# Nanobody interface with UPF0235 protein NCTC10437_02695

The target is the bacterial UPF0235 protein NCTC10437_02695.

Target sequence: MADIISVRVKPGSRKGPLVETSADGELTIYVREPAVDGKANAAVIRLLAEHLGVPRSRIELAAGASSRLKRFRVT

Starting nanobody, numbered sequentially rather than by an antibody scheme: QLQLVESGGGLVQAGGSMRLSCAASRNIRYDIMGWHRQAPGKQRELVAKINYYPTNYADSVKGRFTISRDNTKNTVYLQMNSLKVEDTAVYYCAAALTMTEFNYWGQGTQVTVSS

Folding the sequences together gives this model.
């Protein structure tokens, strides 16, 4: 089932790499990579895929390329 | 935080079926959820796990047990078919913050399979 997943991204974080669900059940992903030229986005996709248990090829950034609140399409 | 409450356990004859439910205190759409069981005198073992898509099962229950999730009800289920006396145990619902560790646990529900 295709779905849109919203993720709060914390780039440049020593806490990363980490995926956690917040108190309201939404995803926050911490990555060490900086929010520069898509580096954080690539790391986020890798971590999201691992957390969801799906291949990376099923995940694409749908919105929020330059925002810390990003939306991913999962097919 | 996340609270998990199991229900649906009880006494059932061998060969029978039973569905366990685990109600969560918030949406669990993105959590990694699992069912574990502990029989008397044995270590707790993972029975079934569900990520976003994939499900995984202990070899001893494959083909007989099915884990599922209803995100509209914030509930995880374990459908148990073709039950055996060996399935007798306390069954626990659990949620993981990471892929390697279950951090939130329910109180458990007893399942007793009589011959």
């Amino acid at each position: 089932m295709a779905d849109i997943i919203s993720v709060r991204v914390k780039p440049g974080s020593r806490k990363g790499p980490l995926v956690e669900t917040s108190a309201d059940g939404e995803l926050t992903i911490y990555v060490r990579e900086p929010a520069v030229d898509g580096k954080a986005n690539a790391a986020v996709i890798r971590l999201l895929a691992e957390h969801l248990g799906v291949p990376r090829s099923r995940i694409e950034l749908a919105a929020g390329a330059s925002s810390r609140l990003k939306r991913f399409r999962v097919t | 935080q996340l609270q998990l409450v199991e229900s649906g356990g009880g006494l059932v004859q061998a060969g029978g079926s039973m569905r366990l439910s685990c109600a969560a205190s918030r949406n669990i759409r993105y959590d990694i959820m699992g069912w574990h069981r502990q029989a008397p005198g044995k270590q707790r073992e993972l029975v079934a796990k569900i990520n976003y898509y994939p499900t995984n099962y202990a070899d001893s229950v494959k083909g007989r047990f099915t884990i599922s999730r209803d995100n509209t009800k914030n509930t995880v289920y374990l459908q148990m078919n073709s039950l055996k006396v060996e399935d007798t145990a306390v069954y626990y619902c659990a949620a993981a913050l990471t892929m390697t560790e279950f951090n939130y646990w329910g109180q458990g529900t007893q399942v007793t399979v009589s011959s």

All structures and effects described here are computed predictions, and no binding has been measured.

## CDR1 and CDR2 around target H51 to V54

Mutant 1. Following Y30T and N51D, the target is predicted to be bound far worse than by the starting design. Binder Y30 originally rests against target I5, E26 and L27, while binder N51 hydrogen-bonds to the backbone of target H51. The mutant cannot be placed reliably. Both the lost ring and the replacement of a hydrogen-bond donor by a carboxylate could contribute. The starting design remains the current lead.

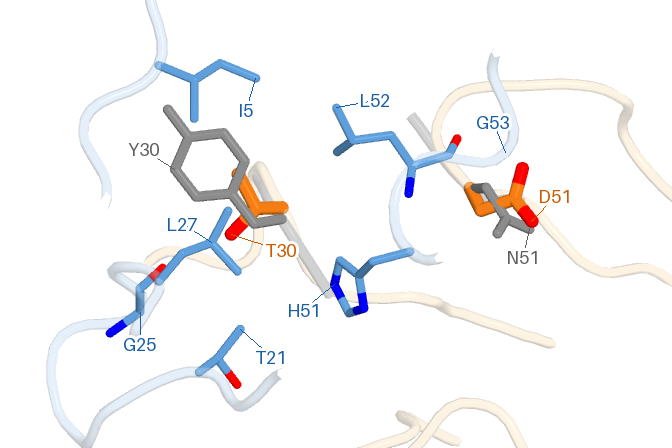
Y30T and N51D laid onto the earlier design's pose, with old side chains in gray, new ones in orange and target residues, including I5, L27 and H51, in blue. Only one of the repeated predictions is pictured each time, with dashes for its possible hydrogen bonds; a bond that most other predictions lack is treated as absent in the text.

Mutant 2. The model says R29W weakens the interface. Binder R29, in CDR1, has no persistent partner in the current lead, yet tryptophan here leaves the binding mode uncertain. The contacts do not explain the loss.

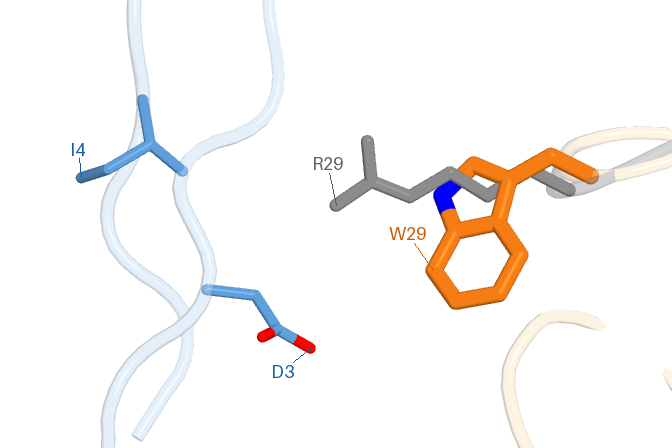
R29W with target D3 and I4.

Mutant 3. The I32G, Y53R and L97E variant looks, in prediction, like a worse binder than the current lead. Beforehand, binder I32 lies against target H51, binder Y53 covers target V54 and V74, and binder L97 grazes target V19 to T21 and H51. No dependable arrangement emerges afterward. All three changes reduce nonpolar surface, but their effects cannot be separated.

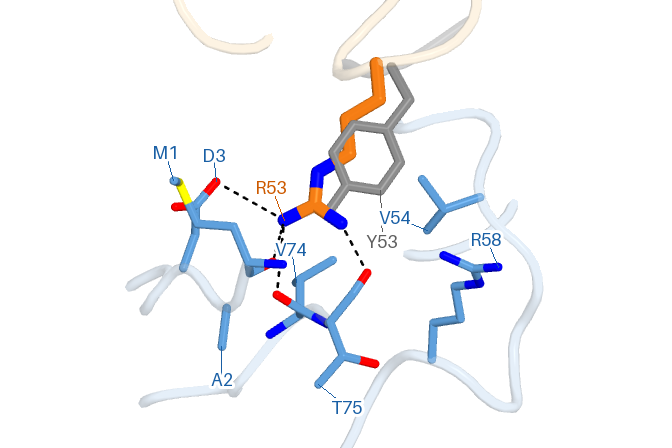
Y53R with target D3, V54, R58, V74 and T75.

Mutant 4. Swapping in Y53F is expected to leave the nanobody an about equally good binder. The ring stays on target V54 and trades target V74 for R58. Nearby, binder Y52 loses target I5, and binder P54 loses target G53. The hydroxyl appears dispensable, but removing it brings no advantage, so the current lead stands.

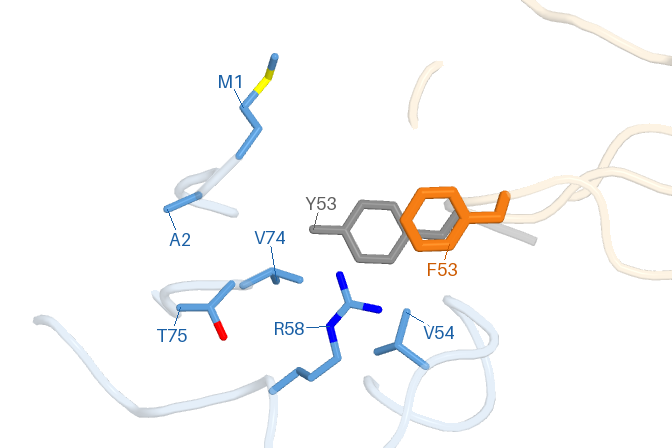
Y53F with target V54, R58 and V74.

Mutant 5. If Y30F, D31I and Y53R are introduced, the predicted verdict for binding is improvement. Binder F30 keeps target I5 and L27 and exchanges E26 for G25 and L52, a largely nonpolar setting that suits phenylalanine. Binder I31 gives up the aspartate's hydrogen bond to target T21 but still leans on that residue. Binder R53 replaces ring packing with hydrogen bonds to the target backbone at M1, V74 and T75, despite the nearby positive charge of target R58. No single change can take the credit, and all three enter the current lead.

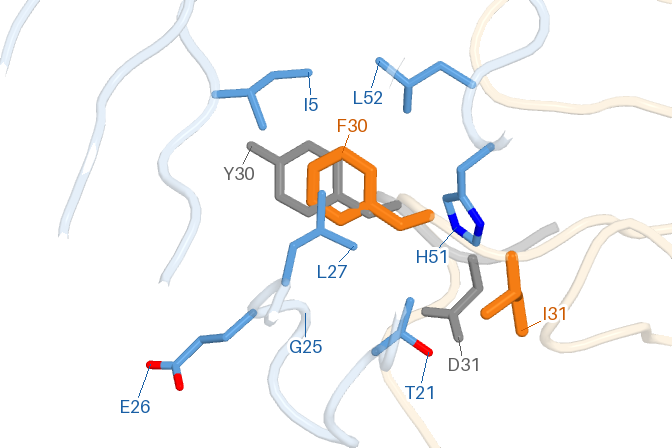
Y30F and D31I with target I5, T21, L27 and L52.

## CDR3 and the contacts near target A23 to G25

Mutant 6. Following M99P, the target is predicted to be bound better than by the current lead. The methionine in CDR3 touches target E50 and H51, both in a helix, whereas proline retains only H51. Since no contact is added, the benefit may come from proline restricting the loop to a suitable shape. The change is carried forward.

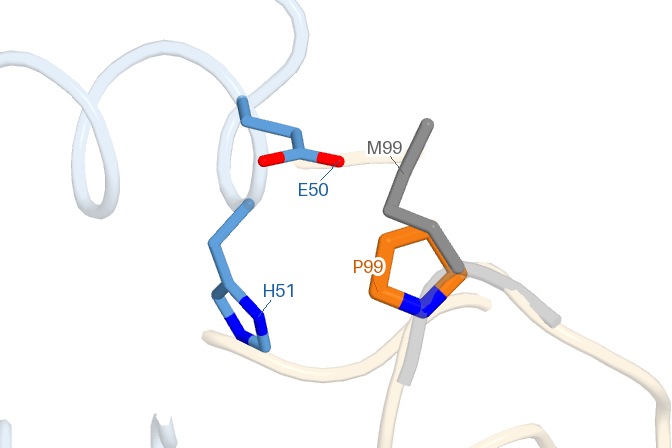
M99P with target E50 and H51.

Mutant 7. The model says N27I, Y52F and R53L greatly weaken the interface. In the current lead, binder N27 sits against the target's A23 to G25 loop, and binder Y52 hydrogen-bonds to target D3. Binder R53 forms a salt bridge with the same aspartate and bonds to the backbone of target V74 and T75. The mutant has no well-defined placement, plausibly because phenylalanine and leucine cannot supply these polar interactions, although N27I may also contribute.

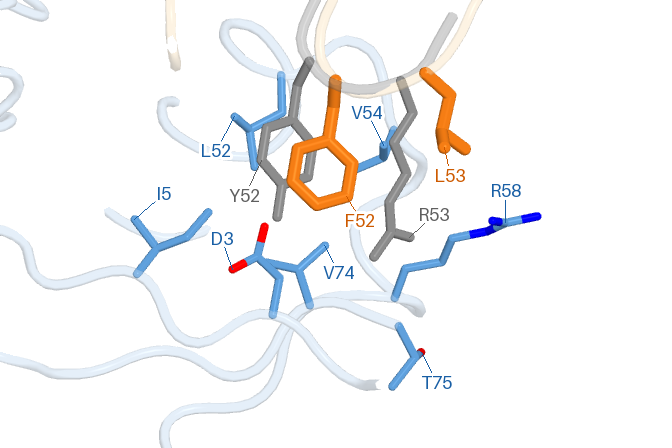
Y52F and R53L with target D3, I5, V74 and T75.

Mutant 8. The N27Y and R29V variant looks like a far worse binder than the current lead in the model. Binder N27 shares a backbone hydrogen bond with target A23 and fits against D24 and G25, while binder R29 now bonds to the backbone of target I4. Valine cannot make that side-chain bond, and tyrosine may fit the loop poorly. Both explanations are tentative because the mutant's position on the target is unresolved.

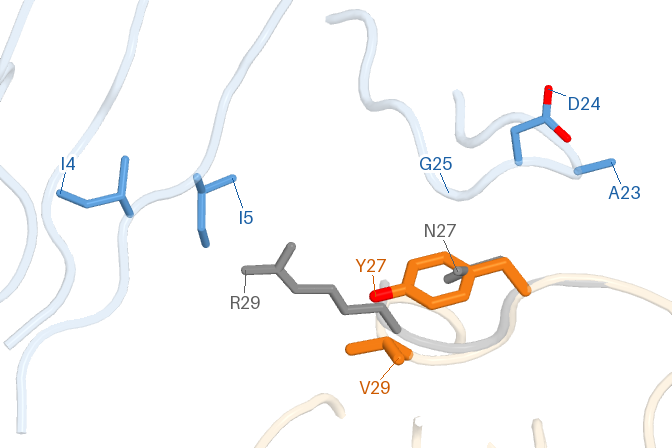
N27Y and R29V laid onto the earlier design's pose, with target I4, A23, D24 and G25.

Mutant 9. Swapping in N27L and P99H is predicted to leave the nanobody a much weaker binder. Binder L27 only brushes target D24 and lacks the backbone bond to target A23. Binder H99 meets target E50, whereas proline meets H51. Binder R26 and I31 also lose interactions with target T21, and binder F30 loses target G25. This suggests a general loosening of CDR1, to which either change could contribute.

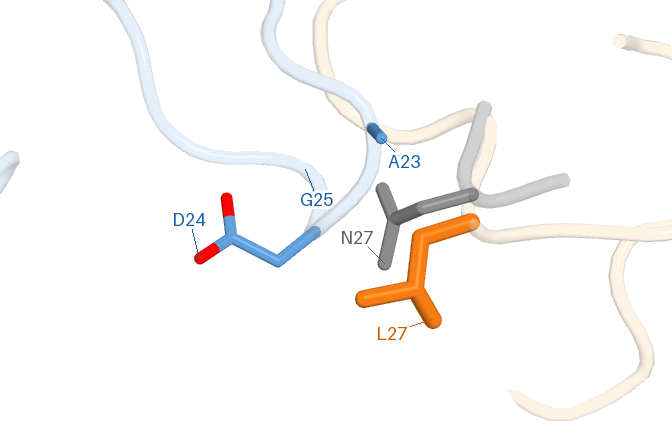
N27L with target A23, D24 and G25.

Mutant 10. If L97A is introduced, the computed verdict for binding is severe impairment. The leucine makes only glancing contact with target T21 and H51, and alanine has no lasting contact. Elsewhere, binder I31 loses target T21, binder P99 loses target H51, and the salt bridge to target D3 passes from binder R53 to R29. In this version of CDR3, leucine may matter more for loop shape than for direct packing.

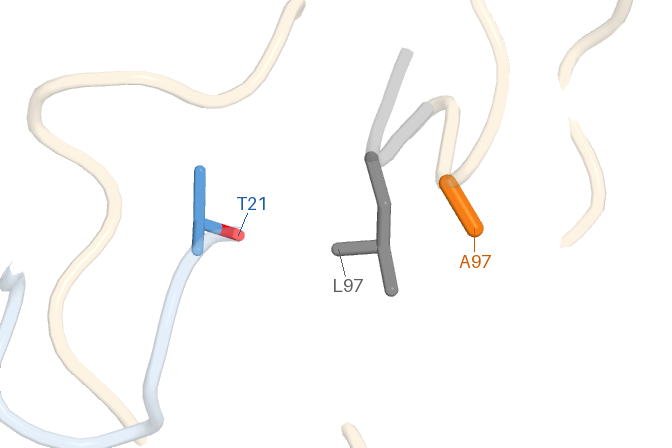
L97A with target T21.

## The aromatic residues and their neighbors

Mutant 11. Following F30T, I31S and Y52K, the target is expected to be bound far worse than by the current lead. Binder F30 and Y52 both cover target I5 and L52, and binder I31 rests on target T21. The mutant finds no convincing docking position. Small polar residues and a lysine are probably poor substitutes on this mostly hydrophobic surface, even with acidic target D3 nearby.

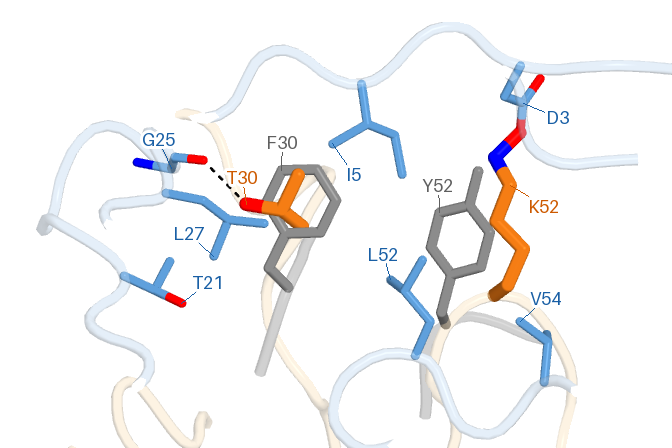
F30T and Y52K with target D3, I5, L27 and L52.

Mutant 12. The model says R26E, N51I and Y52F weaken the interface sharply. Each original residue forms hydrogen bonds: binder R26 to target T21 and the S22 backbone, binder N51 to the backbone of target H51 and L52, and binder Y52 to target D3. The new side chains lack those donor groups, which may be why no reliable complex emerges. Their individual costs are unknown.

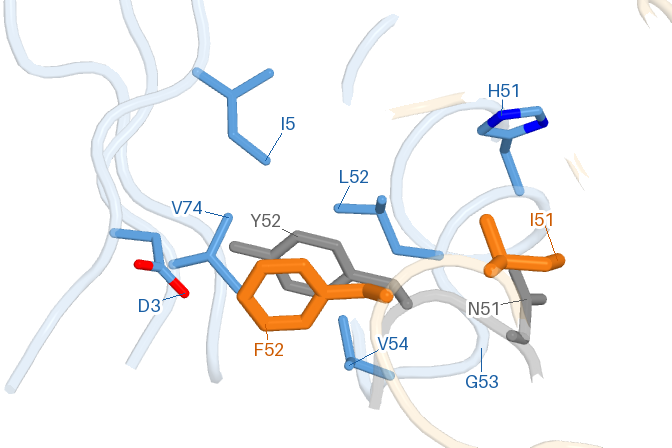
Y52F and N51I with target D3, I5, H51 and L52.

Mutant 13. The R26K and F30V variant looks, as modelled, like a far worse binder than the current lead. Binder K26 forms a salt bridge with target D24 in place of the arginine's contacts with target T21 to A23. Binder V30 keeps target L27 and the backbone bond to target H51, but no longer reaches I5, G25 or L52. Binder N27 also leaves the target loop. The gains, including a salt bridge from binder R29 to target D3, apparently do not offset these losses.

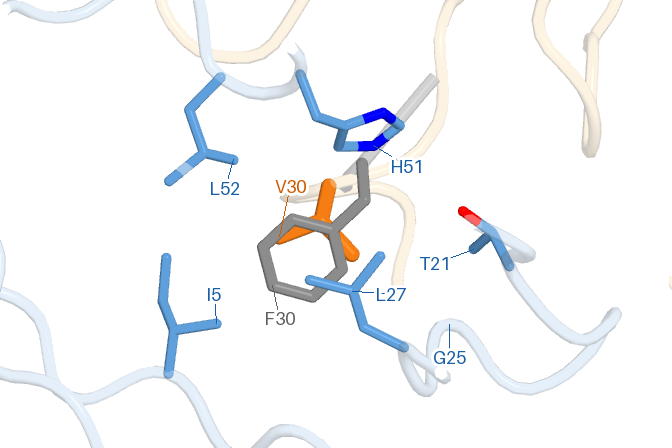
F30V with target I5, G25, L27 and L52.

## Contacts around target T21 and L52

Mutant 14. Swapping in L97A and N103G is predicted to leave the nanobody a stronger binder. The nanobody shifts on the target, and the leucine's marginal contacts give way to a hydrogen bond between the backbones of binder A97 and target T21, a strand residue. Framework residue L2 of the binder pairs with the backbone of target A23, and binder R29 and F30 engage target D3. Binder R26 releases its hydrogen bonds to target T21 and S22.

Binder position 103 has no stable target contact before or after, yet N103G is all that separates this design from mutant 10. Glycine may give CDR3 the freedom to bring the A97 backbone against the strand. N103G is not tested with leucine at 97, and both changes enter the current lead.

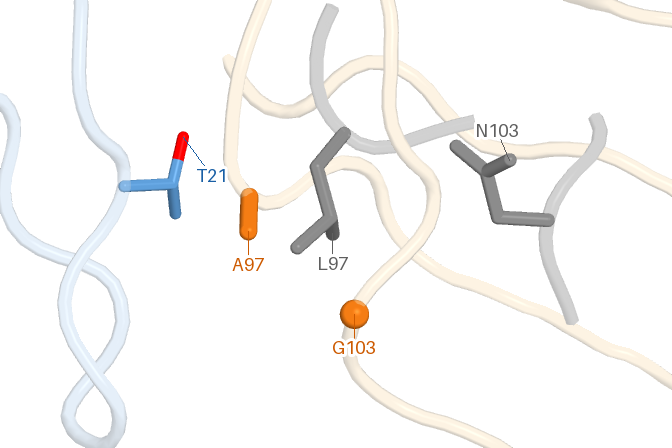
L97A and N103G with target T21.

Mutant 15. If R29N, F30V and Y104N are introduced, the predicted verdict for binding is severe impairment. In the current lead, binder R29 pairs with the charge of target D3, and binder F30 spans target D3 to I5 and L52. Binder Y104 lies along target T21 to A23 and hydrogen-bonds to their backbone. The mutant's placement is uncertain, probably because the charge and both rings are removed together.

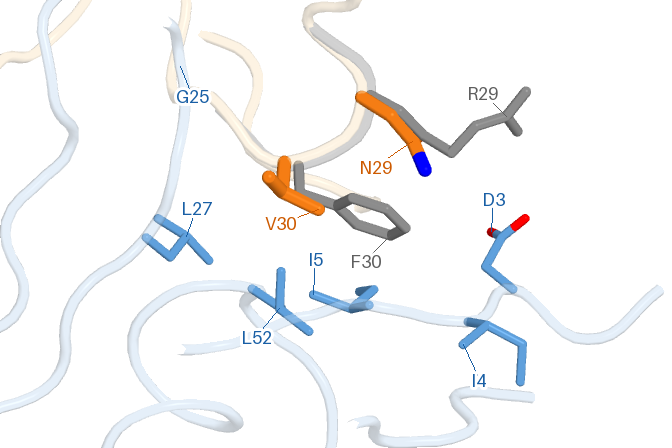
F30V and R29N with target D3, I4, I5 and L52.

Mutant 16. Following I31N, the target is predicted to be bound far worse than by the current lead. Isoleucine fits against target T21 and G25, whereas asparagine scarcely reaches T21. The nanobody shifts, and although binder R26 and N27 gain contacts with the target loop, binder L2 loses target A23 and binder R29 and F30 lose target D3. Nonpolar packing at position 31 seems to support the current lead's orientation.

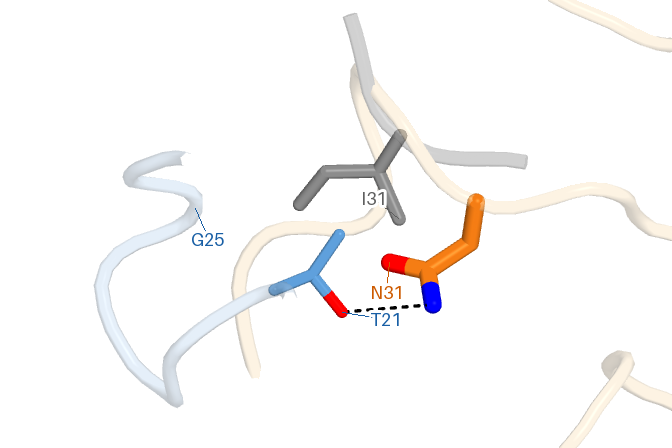
I31N with target T21 and G25.

Mutant 17. The model says N51T weakens the interface. Binder N51 bonds to the backbone of target H51 and rests on target L52, while threonine only skims both. Binder Y52 also loses its backbone bond to target L52, though binder R53 gains contact with target V54. The shorter, branched side chain probably cannot match the reach of the amide, and the change is not kept.

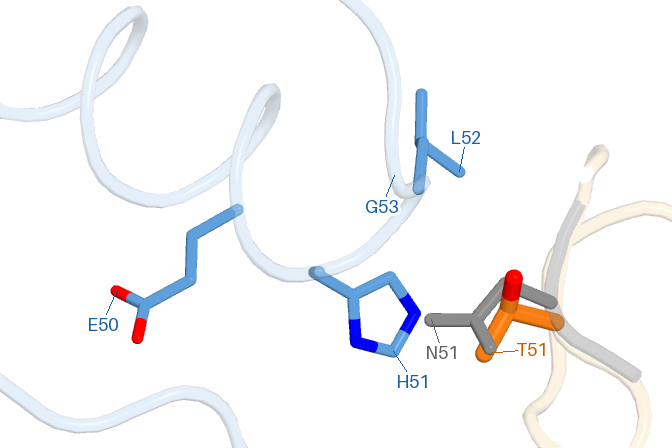
N51T with target E50, H51, L52 and G53.

## The whole interface

The best design is mutant 14, which carries Y30F, D31I, Y53R, L97A, M99P and N103G. It is predicted to bind far better than the starting nanobody, and its interface is modelled with confidence.

Final sequence: QLQLVESGGGLVQAGGSMRLSCAASRNIRFIIMGWHRQAPGKQRELVAKINYRPTNYADSVKGRFTISRDNTKNTVYLQMNSLKVEDTAVYYCAAAATPTEFGYWGQGTQVTVSS

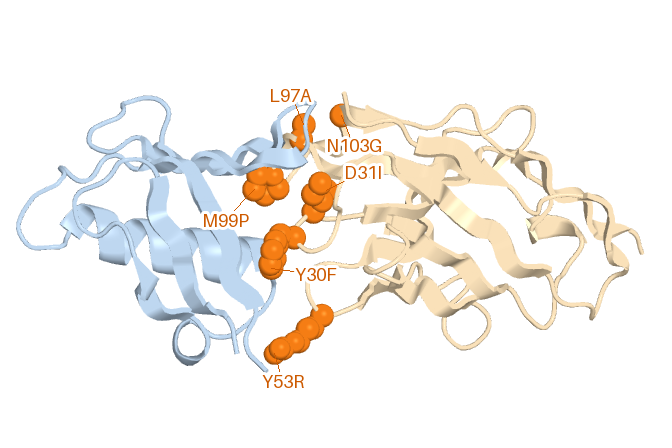
The final complex, with the target in pale blue, the binder in pale orange and side chains that differ from the start as orange spheres.

The predictions favor a binder that covers the nonpolar patch at target I5 and L52 and hydrogen-bonds to the backbone nearby. In CDR1, this means an aromatic ring at position 30 and a nonpolar side chain such as isoleucine at 31, facing target T21. In CDR2, asparagine at 51 reaches the backbone of target H51. Binder R29 and Y52 suit target D3, although Y52 is never changed alone. Binder position 53 appears more tolerant, accommodating tyrosine, phenylalanine or, in a suitable combination, arginine.

In CDR3, the predictions favor proline at 99 and alanine at 97 paired with glycine at 103, with binder Y104 lying along target T21 to A23. Among single changes, they disfavor R29W, I31N, N51T and L97A without the glycine. They also disfavor the tested combinations that shrink binder position 30, replace binder N27 with a larger hydrophobic residue or strip hydrogen-bond donors from CDR2.